# An antibody Fv against a YbjN domain-containing protein

We start with an antibody Fv that sits against a YbjN domain-containing protein from Thermaceae. Its VH loops lie across a helical surface, while VL meets the target's C-terminal tail.

Target: MYTDASPLTADELRVVLDQLHYQVERLEEDRFSIVYTTGLKASLVTYGEPSKLRSLQLRAGFTGFNRIELRHINTWNRRYRFSKAYLDGDNDPVLEFDLWLEGASPELIMTFVREFEDSCNLFFSYIRMIDAELVE

Starting design: VH: EVQLVESGGGLVQPGGSLKLSCAASGFTFRYYLMNWVRQAPGKGLEWVARIQNPLGEYDTYYADSVKDRFTISRDDSKNTAYLQMNNLKTEDTAVYYCARLNFLSNLALDYWGQGTLVTVSS VL: QTVVTQEPSLTVSPGGTVTLTCGSSTGAVTTGNYANWVQQKPGQAPRGLIGSTSSRLSGTPARFSGSLLGGKAALTLSGVQPEDEAEYYCLLFDLPHLVFGGGTKLTVL

This is the structural model for those sequences.
């Protein structure tokens, strides 16, 4: 019989995030800012009660890209697992990751955050290549 | 520390073949486009070839002077780019540099190897 | 074929200011050409200085600045040092190709 992981609180989440050595700032009760090693900024949103979080979402928005179309977004989503890409109301590309916390270990949360950095770097490379006309 | 190390240069007769390698370290290789640039003795820089990253489906592009004779490739699992050079001509004599194209910041050839010499002479 | 043109040589006194230019045979150079500037000292591999017209690469001294000037890419050195004596290449994106200029030999006297 497997034991469940302890419920994760928002304060315990901050302790886990601090182990990653990124710049982390808590902006609101349910929202953190993370600055990755490349300078990329991501938003981490928590869902559920602060004493028992249910899920996390990482989000990064990318501005200043004029050539990104829905077909490019569709190609990304078909090619790469785990993330969701879309254009927001201003037609800016957005990349998101989601994680359910039931049964999650601190190591899984750290993996979630690190893997989002990798996905953001690839996605940024992709949209830069499209905008520079290096990819159709 | 970012490093690019070319190898495989040497002396070859016209019509011969060589394969150059560019071993990369100190960065996530699959994020970057890789380029070969050559410099004939006493001459300027000439762009030779580019290979896209996985997001560009590894598409390849060539200078007209080498098209159909040279093939750029990469193996992301080995962090290595290659240049297969066939039907070599004396005008292909040059130092061959590999350089990475950085899309994450400045759209620049930001790091270069030290080069490998190819001499095509009868 | 696109030809990228640079001054063959320029001379500047230590502490002086010099501007190198980079023109294209196809028309005015724009930000869409993502101009690079590359330095090469004798017997050494090339070193990137500037990308995307004006963005200094890591380790590029602040005395180097990139811009667009009169339909050309421009590299301005303010407060030139003796170690800046080198050859400077412009690189323009003319997709699917990348095209180097002929290089400018900068002499510091």
């Amino acid at each position: 019989m497997y034991t469940d992981a302890s419920p994760l609180t928002a304060d315990e989440l901050r302790v886990v995030l601090d182990q990653l050595h990124y710049q982390v700032e808590r902006l609101e009760e349910d929202r953190f800012s993370i600055v990755y090693t490349t300078g990329l900024k991501a938003s981490l949103v928590t869902y559920g009660e602060p004493s028992k979080l249910r899920s996390l979402q990482l989000r990064a928005g990318f501005t200043g890209f004029n050539r990104i179309e829905l077909r490019h977004i569709n190609t990304w989503n078909r090619r790469y697992r785990f993330s969701k890409a879309y254009l927001d109301g201003d037609n800016d590309p957005v990349l998101e990751f989601d994680l359910w916390l039931e049964g999650a270990s601190p190591e899984l949360i750290m993996t979630f955050v690190r893997e989002f950095e990798d996905s953001c770097n690839l996605f940024f490379s992709y949209i830069r290549m499209i905008d520079a006309e290096l990819v159709e | 520390e970012v490093q690019l190390v070319e190898s495989g240069g040497g002396l070859v007769q016209p019509g011969g073949s060589l394969k150059l390698s560019c071993a990369a370290s100190g960065f996530t290789f699959r994020y970057y486009l890789m380029n070969w640039v050559r410099q004939a003795p006493g001459k300027g820089l000439e762009w030779v070839a580019r290979i896209q990253n996985p997001l560009g489906e590894y598409d390849t592009y060539y200078a007209d002077s080498v098209k159909d004779r040279f093939t750029i490739s990469r193996d992301d699992s080995k962090n290595t780019a290659y240049l297969q050079m066939n039907n070599l001509k004396t005008e292909d004599t040059a130092v061959y540099y590999c350089a990475r194209l950085n899309f994450l910041s400045n759209l620049a050839l930001d790091y270069w190897g030290q080069g490998t010499l190819v001499t095509v002479s009868s | 074929q696109t030809v990228v043109t640079q001054e063959p040589s320029l001379t500047v006194s230590p502490g002086g200011t010099v501007t190198l230019t980079c023109g294209s045979s196809t028309g005015a150079v724009t930000t869409g050409n993502y101009a690079n500037w590359v330095q090469q000292k004798p017997g050494q591999a090339p070193r990137g200085l500037i990308g995307s017209t004006s963005s200094r690469l890591s380790g590029t001294p602040a005395r180097f600045s990139g811009s667009l000037l009169g339909g050309k890419a421009a590299l301005t050195l303010s407060g030139v040092q003796p170690e800046d004596e080198a050859e400077y290449y412009c690189l323009l994106f003319d997709l699917p190709h990348l095209v180097f200029g002929g290089g400018t030999k900068l002499t510091v006297l």

Numbering is sequential along each chain, and residues without a VH or VL label belong to the target. VH L55 rests among W76, Y80, L122 and Y126, and VH F103 lies against R128, M129 and L134. Salt bridges join VH R30 to D118 and VH E57 to R79.

All the structures and outcomes we will discuss come from computational predictions of the interface, not from measurement. Each candidate modifies the incumbent, the best design so far, and replaces it only by ranking higher.

## 1. VH Q52F, VH S105D and VL F93M

Together, these changes are predicted to be strongly damaging. Phenylalanine cannot keep the hydrogen bond from VH Q52 to the target's L134 backbone, while the other two positions only graze the target beforehand. The candidate has no reliable pose, so the cause remains open.

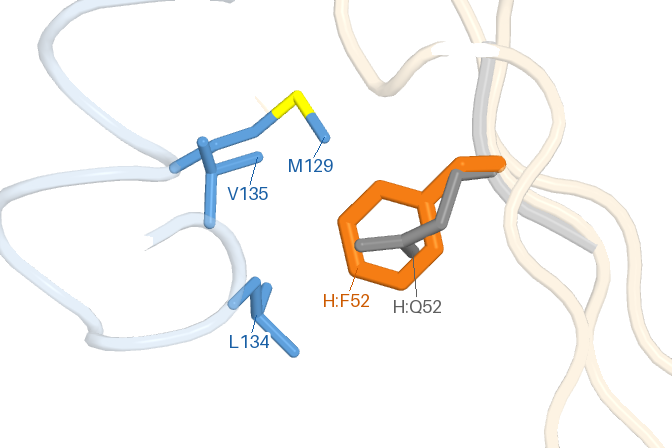
VH Q52F, overlaid on the incumbent's pose near target M129, L134 and V135, with the old side chain gray, the new orange and target residues blue. The close-ups each come from a single predicted structure, whose polar contacts are dashed; a bond that most other predictions lack is treated as absent in the text.

## 2. VH Y31F, L55G and L107G

This set is predicted to be damaging. VH Y31 loses the hydroxyl suited to bonding with target D118, and the glycines remove side chains that cover the L122 patch and R128. Lost packing is plausible, but no dependable pose confirms it.

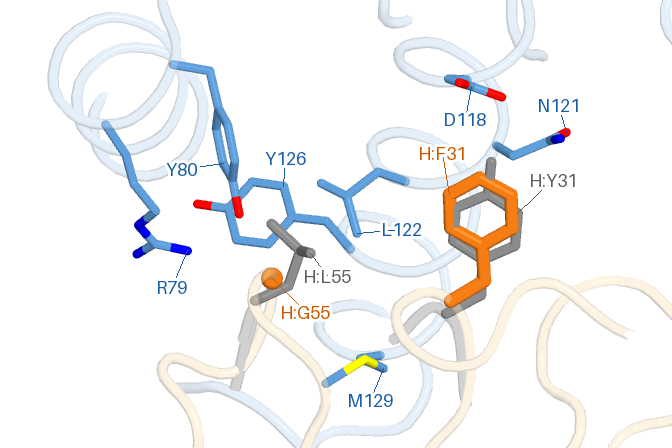
VH L55G and Y31F beside target Y80, D118, L122 and Y126.

## 3. VH Y31Q

Glutamine here is predicted to be advantageous, and we carry it forward. The tyrosine touches target D118, N121, L122 and S125, whereas glutamine holds no lasting contact. VH L55 and VH F103 gain packing against S125, but the VH R30 salt bridge disappears. These contacts do not readily explain the gain.

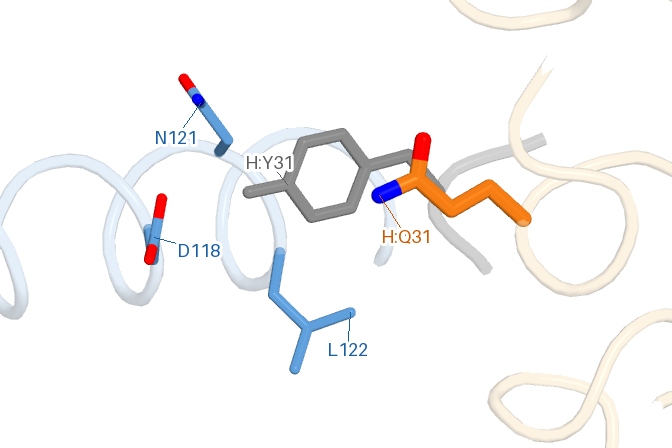
VH Y31Q beside target D118, N121 and L122.

## 4. VH F103L and VL P96V

The prediction for this pair is strongly damaging. In the incumbent, VH F103 spans target S125, M129 and L134, and VL P96 makes no consistent contact. Leucine offers less surface, but without a trustworthy pose we cannot blame either change.

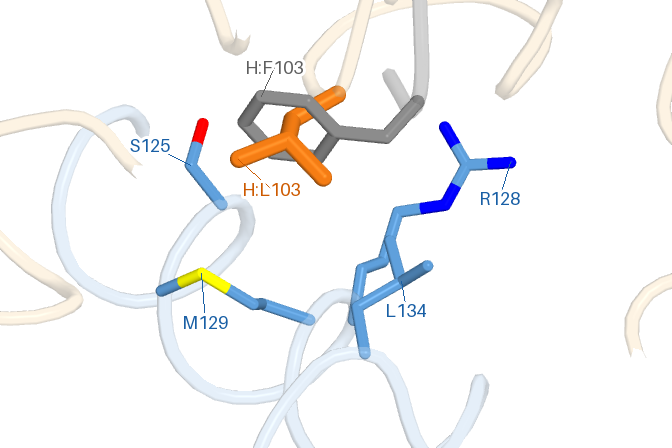
VH F103L beside target S125, R128, M129 and L134.

## 5. VH L55A

Shortening this leucine is predicted to be damaging. Alanine still touches target L122 and Y126, and its backbone hydrogen bond moves from R79 to Y80. It gives up packing against Y80 and S125, which may be the cost in this setting.

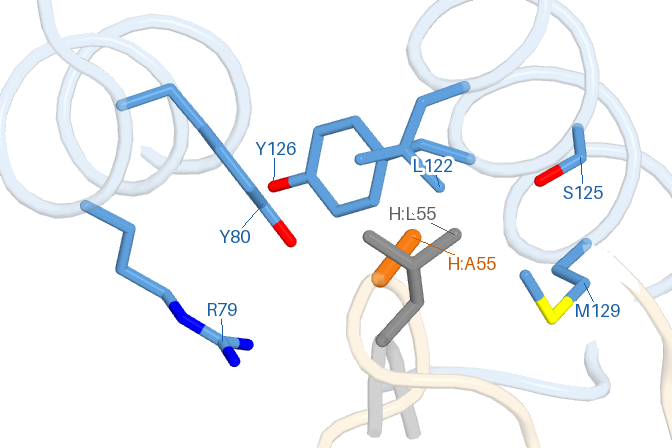
VH L55A among target Y80, L122, S125 and Y126.

## 6. VH P54Y, L55E and S105D

These changes are predicted to be severely damaging. VH P54 only brushes target R79, VH L55 occupies a largely nonpolar patch, and VH S105 makes a backbone hydrogen bond to R128. Added bulk or buried charge could be responsible, though the model settles on no clear pose.

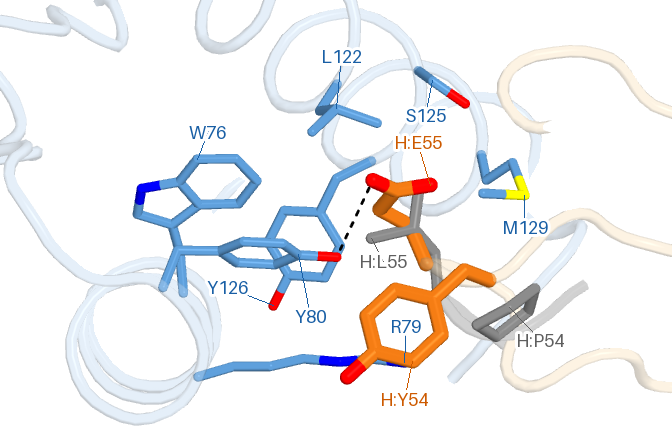
VH L55E and P54Y near target W76, R79, Y80 and Y126.

## 7. VH Q31Y and VL P96V

Restoring the tyrosine while replacing the proline is predicted to be strongly damaging. Neither outgoing residue holds a steady contact, and the candidate cannot be placed reliably, so the contacts offer no explanation.

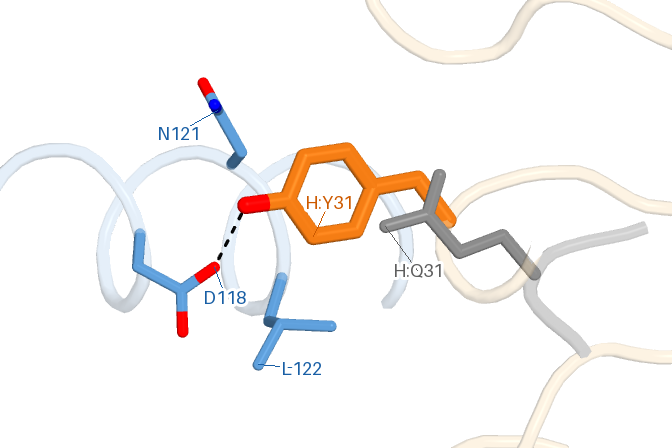
VH Q31Y beside target D118, N121 and L122.

## 8. VH L55D

On its own, aspartate is predicted to be severely damaging. The leucine lies against target Y80, L122, S125 and Y126, and no convincing pose survives its replacement. This patch probably cannot repay the cost of stripping water from a carboxylate.

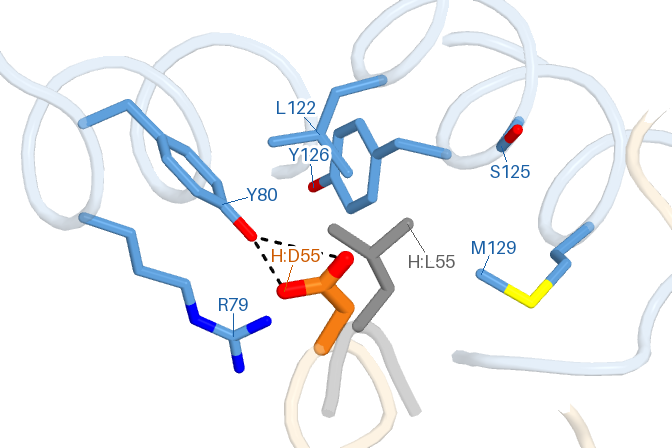
VH L55D among target Y80, L122, S125 and Y126.

## 9. VH S105K and VL L95Y

Here the predicted effect is strongly damaging. Lysine brings positive charge to a position that bonds with target R128, and tyrosine adds bulk where leucine meets E133 and L134. Either could interfere, but the pose is too uncertain to tell.

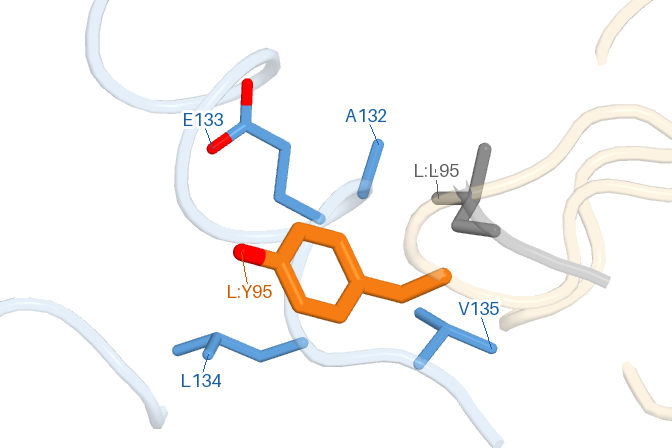
VL L95Y beside target A132, E133, L134 and V135.

## 10. VH N53S, F103Y and L104F

This combination is predicted to be strongly damaging. Beforehand, VH N53 touches target M129, VH L104 touches S125, and VH F103 touches both. Larger aromatic side chains may crowd that helix, although no reliable pose shows it.

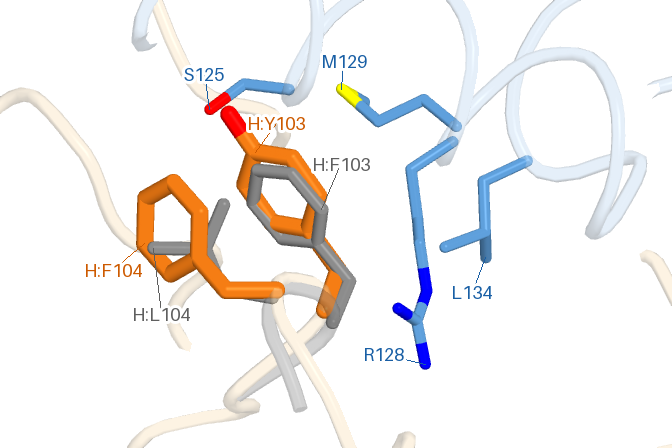
VH F103Y and L104F, overlaid on the incumbent's pose near target S125, R128, M129 and L134.

## 11. VH L55A, VH F103L and VL L95K

Together, these changes are predicted to be strongly advantageous, giving us a new incumbent. VL K95 forms a salt bridge with target E133, where leucine offers only packing. VH L103 keeps S125 and M129 and trades packing on L134 for R128, while VH R50 picks up L134. VH A55 touches L122 and Y126, with backbone hydrogen bonds to R79 and Y80.

The charge pair is an attractive explanation, since both VH changes appear in earlier losing candidates. But the lysine is never tested alone, so credit belongs to the combination.

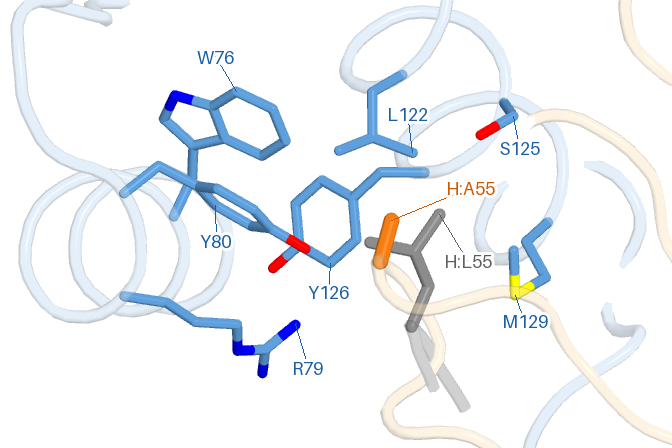
VH L55A among target R79, Y80, L122 and Y126.

## 12. VL P96V

Valine is predicted to be advantageous, and it joins the incumbent. By now VL P96 touches target L134 and E136, and valine extends that packing to V135. Its earlier failures come with other changes and start from a proline lacking steady contact, so the benefit may depend on how the tail sits.

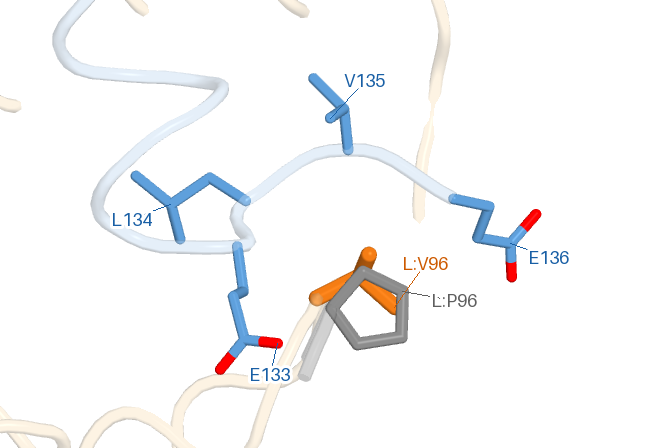
VL P96V beside target E133, L134, V135 and E136.

## 13. VH L33V, L103F and L107R

The prediction for this set is severely damaging. The outgoing leucines cover target M129 and R128. Valine shortens the reach, phenylalanine adds bulk, and arginine may repel R128, but with no credible pose these remain possibilities.

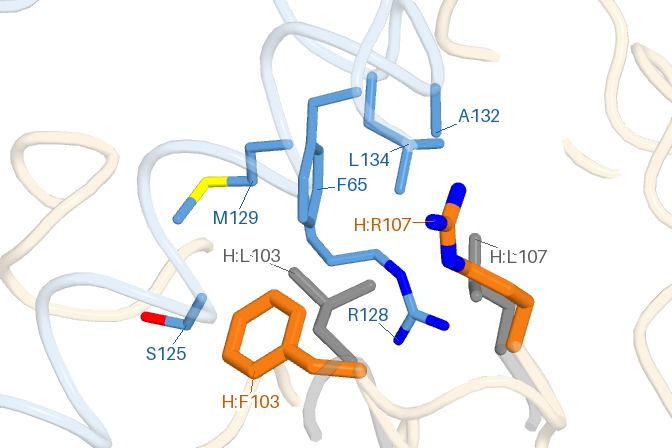
VH L103F and L107R, overlaid on the incumbent's pose near target S125, R128, M129 and A132.

## 14. VH A55L

Returning to leucine is predicted to be strongly damaging. It keeps target L122 and exchanges Y126 for Y80, while VH Q31 loses N121 and VH L33 loses M129. The preference in candidate 5 has reversed, perhaps because the remodelled interface sits in a way that leaves less room here.

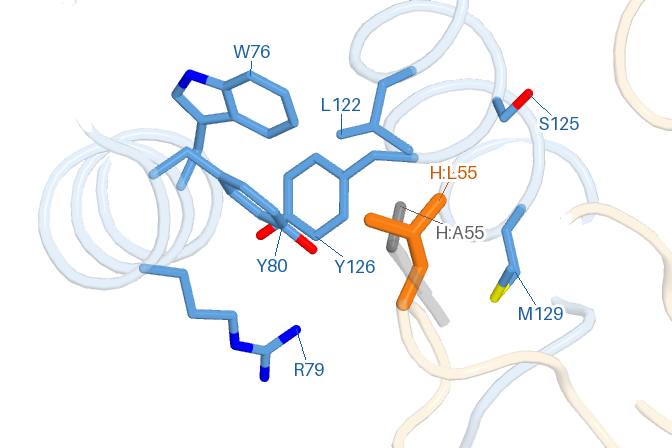
VH A55L among target Y80, L122, Y126 and M129.

## 15. VH Q52F and E57D

This pair is predicted to be strongly damaging. Phenylalanine lies against target M129, L134 and V135 but gives up the hydrogen bond to the L134 backbone. Aspartate, one carbon shorter than glutamate, loses the R79 salt bridge. The added packing apparently cannot replace these polar links.

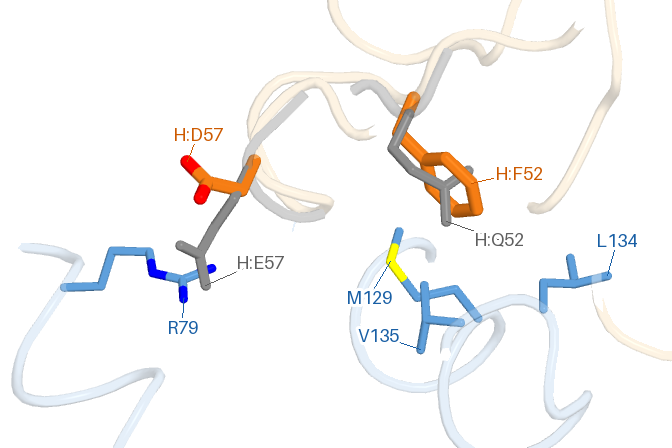
VH Q52F and E57D near target R79, M129, L134 and V135.

## 16. VH S105E

Glutamate is predicted to be tolerated, with essentially no difference, so the incumbent keeps its serine. Both residues make a backbone hydrogen bond to target R128, and the new charge forms no salt bridge.

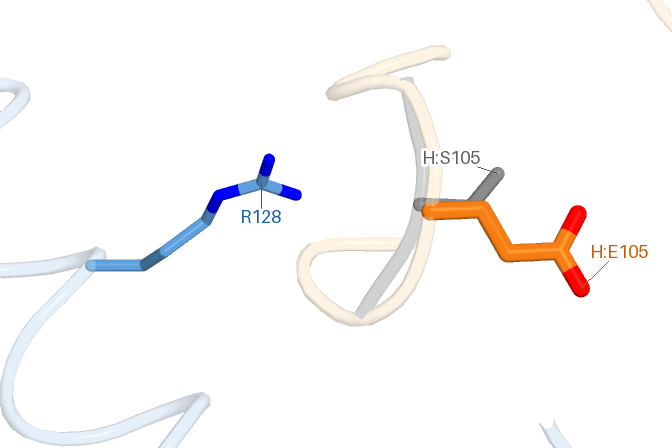
VH S105E beside target R128.

## 17. VH Q31Y and VL V96S

These changes are predicted to be advantageous, and both are kept. Tyrosine retains the hydrogen bond to target D118, loses the one to N121, and spreads across D118, N121 and L122. Serine gives up valine's packing on the tail but bonds to E133, backbone to backbone. Since tyrosine ranks below glutamine in candidate 3, we cannot assume that it supplies the gain.

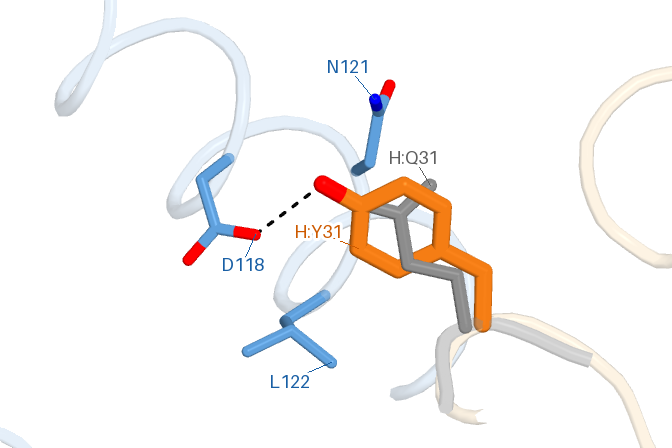
VH Q31Y beside target D118, N121 and L122.

## What this target wants

Candidate 17 is the best overall, with a confidently predicted interface that ranks far above the start. It differs by VH L55A, VH F103L, VL L95K and VL P96S.

Final design: VH: EVQLVESGGGLVQPGGSLKLSCAASGFTFRYYLMNWVRQAPGKGLEWVARIQNPAGEYDTYYADSVKDRFTISRDDSKNTAYLQMNNLKTEDTAVYYCARLNLLSNLALDYWGQGTLVTVSS VL: QTVVTQEPSLTVSPGGTVTLTCGSSTGAVTTGNYANWVQQKPGQAPRGLIGSTSSRLSGTPARFSGSLLGGKAALTLSGVQPEDEAEYYCLLFDKSHLVFGGGTKLTVL

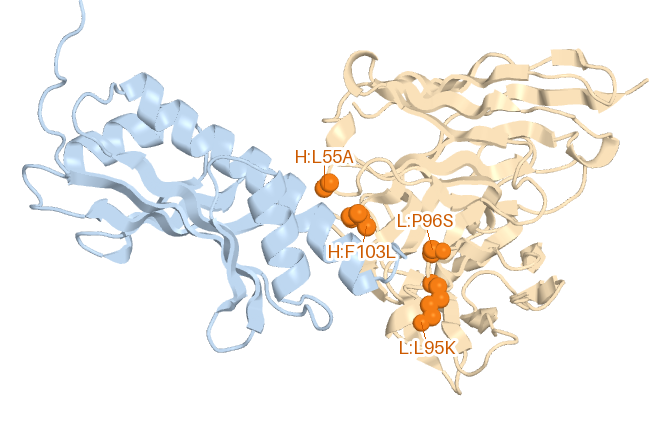
The final complex, target pale blue and binder pale orange, with side chains that differ from the start as orange spheres.

The predictions favor a nonpolar centre, with leucines at VH 33, 103, 104 and 107 covering the target helix around S125, R128 and M129. Around it, they favor complementary charges that can reach their partners: VH R30 to D118, VH E57 to R79 and VL K95 to E133. The tail's backbone takes hydrogen bonds from VH R50, VH Q52, VH Y61 and VL S96.

VH 55 fares best with a nonpolar residue, leucine in the earlier setting and alanine alongside VH L103 and VL K95. Choices at VH 31 and VL 96 also appear to depend on the rest of the design. The predictions argue against acidic residues at VH 55 and, less certainly because the changes come in groups, against shortening VH E57, replacing VH Q52 with phenylalanine, or placing positive charge beside target R128.